Scientist: What surface does this minibinder cover? Its target is a ribosomal protein eL8/eL30/eS12/Gadd45 domain-containing protein from the Terrabacteria group.

Target sequence: MKHSKLNRLGLAQVAGKLESGEDQVLKAIRSGQAKLVFVAQDASPRTQKKFKDKCSYYKIPINLDHDTLAISQALGKKRSICALTDPGFAKAFLD

Starting binder: SRKEALYRLLERAQRAAAPLAFGLREGLRENAGDSEEARRNRRAAKQIAVSYFEFIDRIEEAANQ

This is the structural model for those sequences.
Amino acid sequence: MKHSKLNRLGLAQVAGKLESGEDQVLKAIRSGQAKLVFVAQDASPRTQKKFKDKCSYYKIPINLDHDTLAISQALGKKRSICALTDPGFAKAFLD
Amino acid sequence: SRKEALYRLLERAQRAAAPLAFGLREGLRENAGDSEEARRNRRAAKQIAVSYFEFIDRIEEAANQ
Repeated sequence: MKHSKLNRLGLAQVAGKLESGEDQVLKAIRSGQAKLVFVAQDASPRTQKKFKDKCSYYKIPINLDHDTLAISQALGKKRSICALTDPGFAKAFLD
Repeated sequence: SRKEALYRLLERAQRAAAPLAFGLREGLRENAGDSEEARRNRRAAKQIAVSYFEFIDRIEEAANQ
């Protein structure tokens, strides 16, 4: 059911509980706003390592289960990186 | 059973998330201006998206009782 839950990202975005794009997500990680980070499994190894390292340092869960196409379809714009900023919204993906 | 019916409702609500998100994003684009009406419509779209998550939470709580 990973893809059906992914559709919730578009609603989290409308609700103002999602950041997307590399710079915005890094800012949300450092500020403690990021509660779950998504990085596309087809992102470059350098990008994946960067976010894995940041999420590990700040103790933020990271999701690598989806590709850029799936994330972009959920958000309605081309994105390979996003973060949920509401812990309740993040909970469904962490089970 | 009641639990099975609630899980079916949850599944249908989850299937609705993509078309709802699409419609709300289109509404935000159509109301991107600075008019009071546009701002009110954007707030309504945000409230609808928040309400979806509240609805999901209530279904899950009911299913676990």

Colleague: Two binder helices cover a largely helical patch, where the target's hydrophobic Leu11, Val14, Ala15 and Phe89 lie beside its polar Asn7 and Arg8. All structures and changes in binding here come from computation, not measurement. Each mutant is compared with the reference, the best design so far.

Scientist: What does Leu24→Met do in the binder's first helix?

Colleague: Leu24 rests against target Val14. The mutation is predicted to destabilize the complex. Methionine keeps that contact, and binder Glu60 gains a salt bridge to target Lys5, but binder Phe53 leaves target Ala12. The more flexible side chain may cost more to hold still.

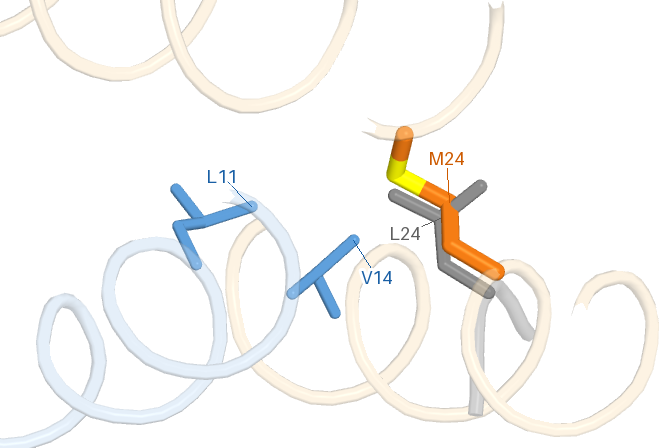
Binder Leu24→Met, with the old side chain gray, the new one orange, and target Leu11 and Val14 blue. In every panel, a dashed line is a polar contact in that particular model; the discussion ignores those that don't recur across predictions.

Scientist: And Lys46→Met, in the second helix?

Colleague: Lys46 lies against target Ala15. This mutant is far less likely to bind, by the model, and has no reliable pose. Methionine is similarly long but uncharged, so the charge may matter.

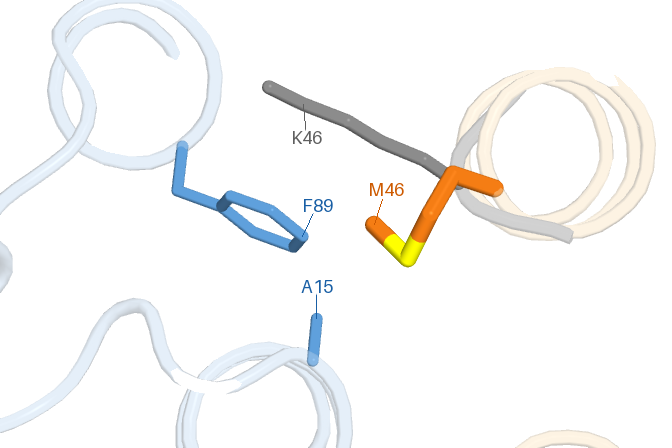
Lys46→Met near target Ala15 and Phe89, with the old binder overlaid on the new pose.

Scientist: What about Leu24→His, back at the contact with target Val14?

Colleague: It scores far below the reference, and its placement is uncertain. A polar ring probably suits valine's hydrocarbon surface poorly.

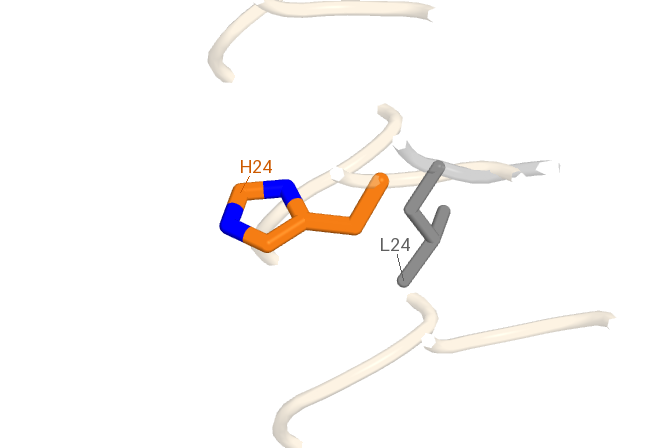
Leu24→His, with the old binder overlaid on the new pose.

Scientist: How does Arg25→Val fare?

Colleague: Arg25 hydrogen-bonds to the backbone of target Ala74. Valine is predicted to destabilize the complex greatly, leaving no dependable pose. Its side chain cannot make that bond, though this may not be the whole explanation.

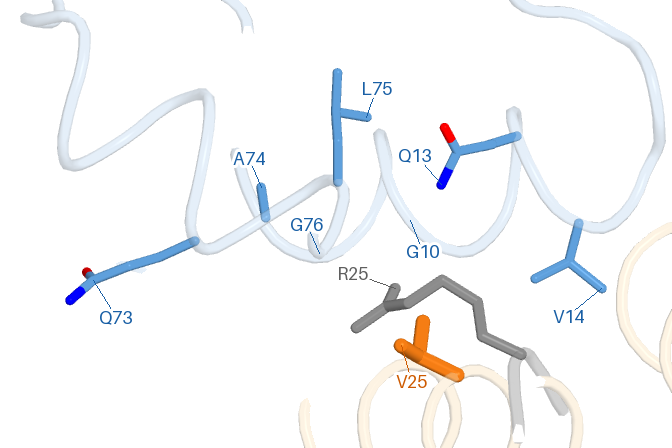
Arg25→Val near target Gln13, Val14 and Ala74.

Scientist: And the same substitution earlier in that helix, Arg15→Val?

Colleague: Binder Arg15 has no consistent contact with the target. The mutant scores above the starting design and becomes the reference. Valine makes no lasting contact either, so the contacts don't explain the gain.

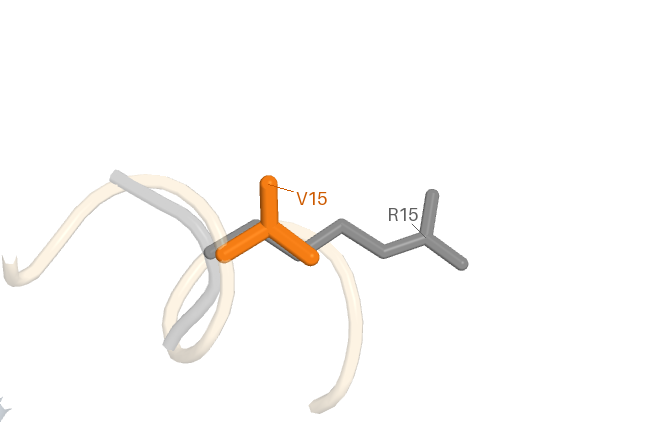
Arg15→Val, with no target residue close enough to show.

Scientist: What happens with Ala18→Ser?

Colleague: Ala18 sits against target Asn7. By the model, binding becomes less likely. Serine only grazes Asn7, and its hydroxyl may give up water without finding a partner.

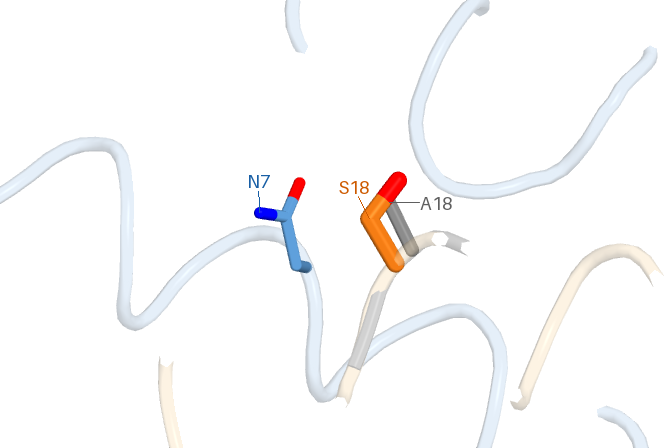
Ala18→Ser beside target Asn7.

Scientist: And Ala18→Thr, at that same contact?

Colleague: That scores far below the reference, although threonine both touches target Asn7 and hydrogen-bonds to it. Serine and threonine each favor helices less than alanine does, and threonine's branch may also fit awkwardly. An added hydrogen bond need not repay such costs.

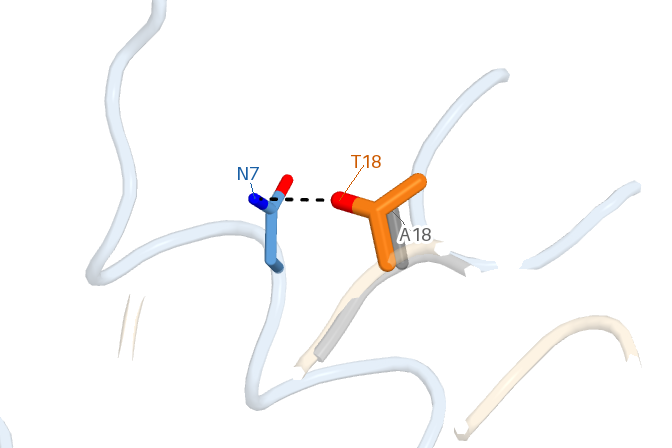
Ala18→Thr beside target Asn7.

Scientist: What does Gln14→Glu change?

Colleague: Gln14 leans on target Arg8 and hydrogen-bonds to it. The mutant scores level with the reference, so glutamine stays. Glutamate keeps the packing and forms a salt bridge with Arg8, whose benefit may be offset by stripping water from the charges.

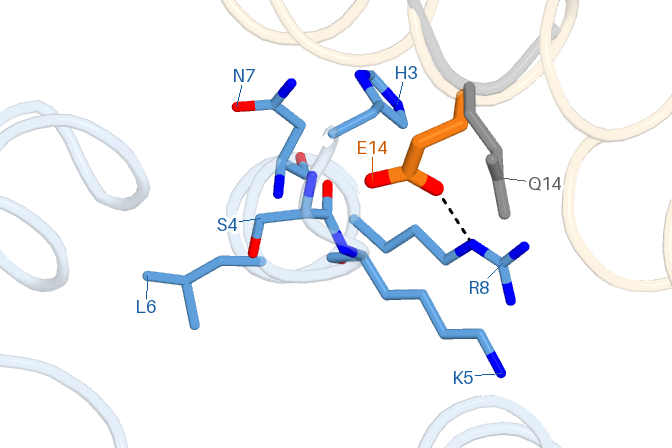
Gln14→Glu near target Ser4, Lys5, Asn7 and Arg8.

Scientist: How about Arg25→Thr?

Colleague: In the current reference, Arg25 only brushes the target around Gln13, Val14 and Ala74. Predicted binding is about unchanged, and arginine is retained. Threonine just reaches Val14. The contrast with valine may reflect threonine's polarity or the different reference, but arginine is evidently not always required.

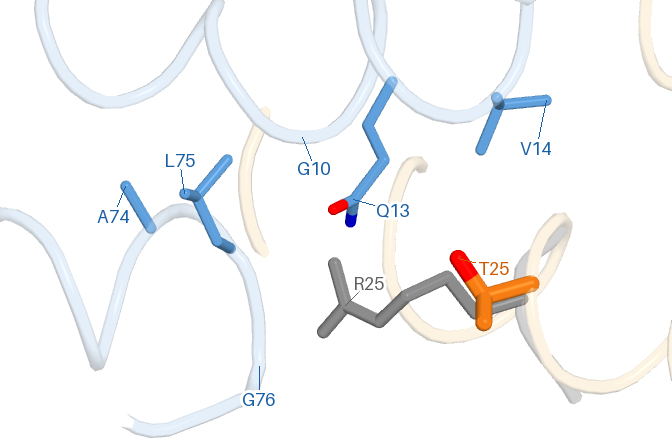
Arg25→Thr near target Gln13, Val14 and Ala74.

Scientist: What comes of Ala49→Leu?

Colleague: Ala49, in the second helix, nestles among target Leu11, Val14 and Ala15. Leucine is predicted to destabilize the complex severely. No trustworthy pose emerges, probably because the larger side chain keeps the helices from approaching closely.

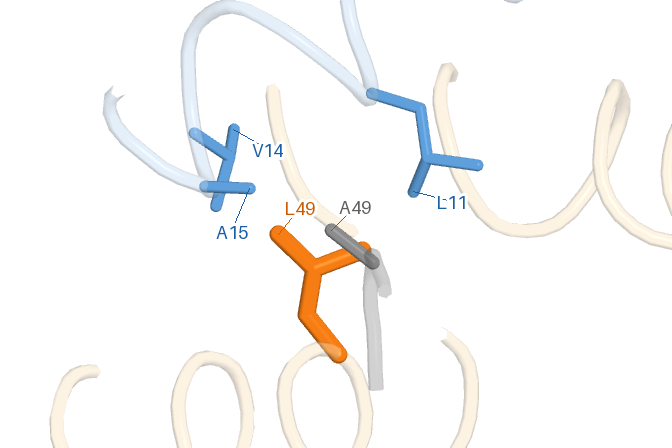
Ala49→Leu among target Leu11, Val14 and Ala15.

Scientist: And Ala21→Trp?

Colleague: Ala21, in the first helix, meets target Gly10 and Leu11. The model makes this mutant much less likely to bind and cannot place it reliably. Tryptophan's rigid double ring probably needs more room than the surface over glycine offers.

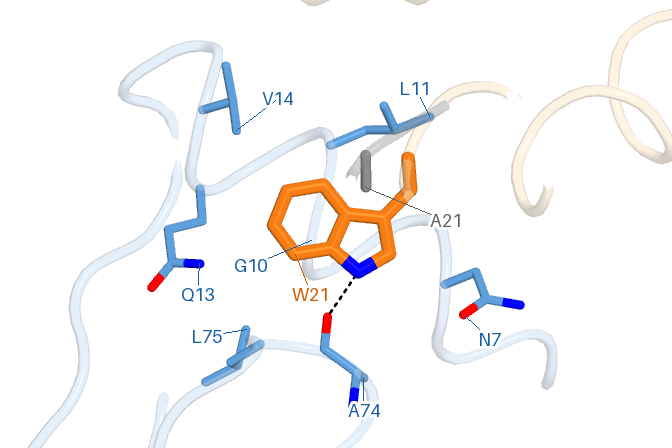
Ala21→Trp near target Gly10, Leu11 and Val14.

Scientist: What does Ala45→Ile do?

Colleague: Ala45, in the second helix, has only a glancing contact with target Val14. The mutation is predicted to stabilize the complex and is carried forward. Isoleucine still only skims Val14. Elsewhere, binder Glu11 gains a hydrogen bond to target Ser4, and binder Gln14 settles against Ser4 and Lys5, while binder Tyr52 and Ile56 leave target Arg8. The benefit may come from a shift in how the binder sits.

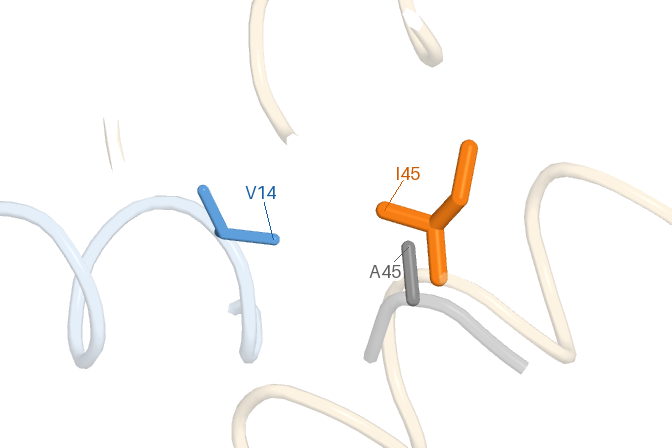
Ala45→Ile beside target Val14.

Scientist: What about Phe53→Asn?

Colleague: Phe53 contacts target Arg8, Leu11, Ala12 and Phe89. The mutant scores above the reference and replaces it. Asparagine still touches Phe89 and hydrogen-bonds to Arg8 and the backbone of target Gly88, so a small amide may suit this partly polar site better than a ring. Binder Val50 and Ile56 now meet target Phe89 and Arg8, respectively, and binder Arg25 hydrogen-bonds to target Gln13, although some packing on target Leu11 and Ala15 disappears.

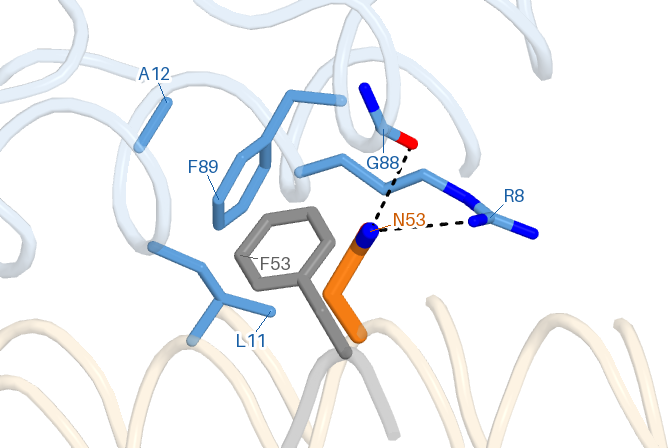
Phe53→Asn among target Arg8, Leu11, Gly88 and Phe89.

Scientist: How does Ala21→Glu compare?

Colleague: Ala21 now rests on target Gly10 alone. Glutamate is predicted to destabilize the complex. It keeps that contact, but binder Ala17 loses target Asn7, and packing gained elsewhere apparently fails to compensate. Partly burying an unpaired charge is a plausible cost.

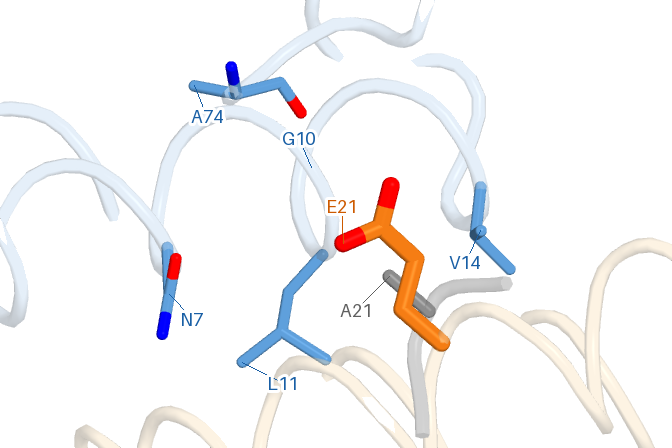
Ala21→Glu near target Asn7, Gly10 and Leu11.

Scientist: And Ala21→Leu, over the same glycine?

Colleague: It is about as likely to bind, by the model, so alanine stays. Leucine reaches both Gly10 and Leu11 on the target, while binder Ala17 loses Leu11. The site seems to tolerate moderate hydrophobic bulk without rewarding it.

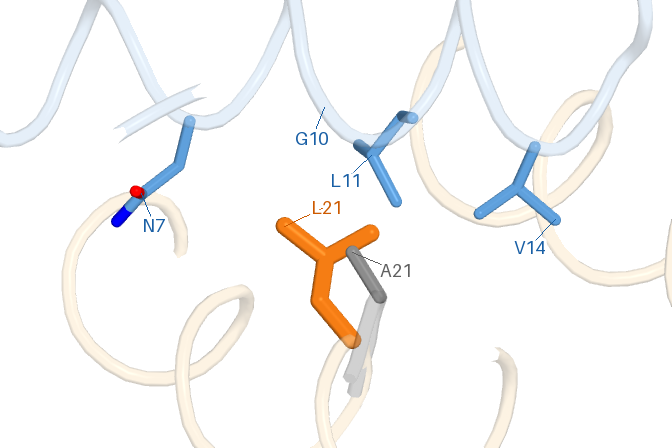
Ala21→Leu near target Gly10 and Leu11.

Scientist: What happens with Leu28→Arg?

Colleague: Leu28 lies against target Val14. This mutant scores on a par with the reference and is not kept. Arginine hydrogen-bonds to the backbone of target Gln13, while binder Arg25 takes up packing on Val14, perhaps making an even trade.

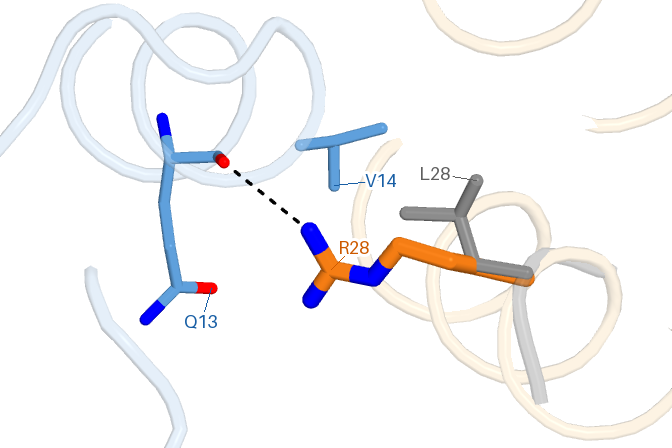
Leu28→Arg beside target Gln13 and Val14.

Scientist: And Leu20→Phe?

Colleague: Leu20 is by now only in light contact with target Leu11. Predicted stability hardly moves, and the reference stands. Phenylalanine touches Leu11 just as lightly, so the ring seems to add little useful surface.

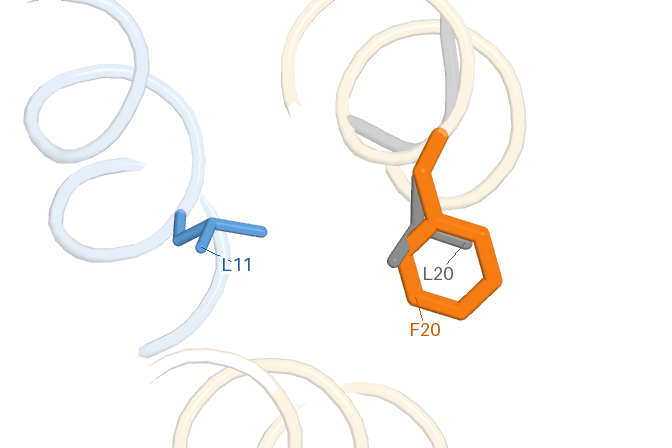
Leu20→Phe beside target Leu11.

Scientist: Which design ranks highest overall?

Colleague: The one carrying Arg15→Val/Ala45→Ile/Phe53→Asn. By the model, it is far more likely to bind than the starting design, and its interface is predicted with confidence.

Its sequence is: SRKEALYRLLERAQVAAAPLAFGLREGLRENAGDSEEARRNRRAIKQIAVSYNEFIDRIEEAANQ

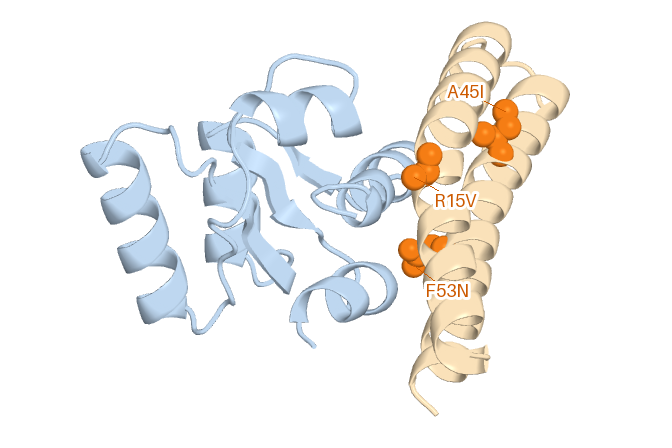
The whole complex, with the target pale blue, the binder pale orange and Arg15→Val/Ala45→Ile/Phe53→Asn as orange spheres.

Scientist: So what does this target want from a binder?

Colleague: The predictions favor a close hydrophobic fit over target Leu11 and Val14, supplied by binder Ala17, Leu24, Leu28, Ala49 and Tyr52. Binder positions 18 and 49 do best with alanine among the residues tried, 21 accepts alanine or leucine, and 24 prefers leucine. Lysine is favored at 46, as are valine at 15 and isoleucine at 45, though those two have little direct contact.

Beside that patch, the predictions favor polar partners. Target Arg8 makes hydrogen bonds with binder Gln14 and Asn53, and salt bridges with binder Asp57 and Glu60, although those acids are not tested by mutation. The binder also tolerates glutamate at 14, phenylalanine at 20 and arginine at 28.

They disfavor hydroxyl side chains at binder position 18, tryptophan or glutamate at 21, methionine or histidine at 24, methionine at 46 and leucine's bulk at 49. Position 25 calls for caution, since valine is strongly disfavored in one background while threonine is neutral in another.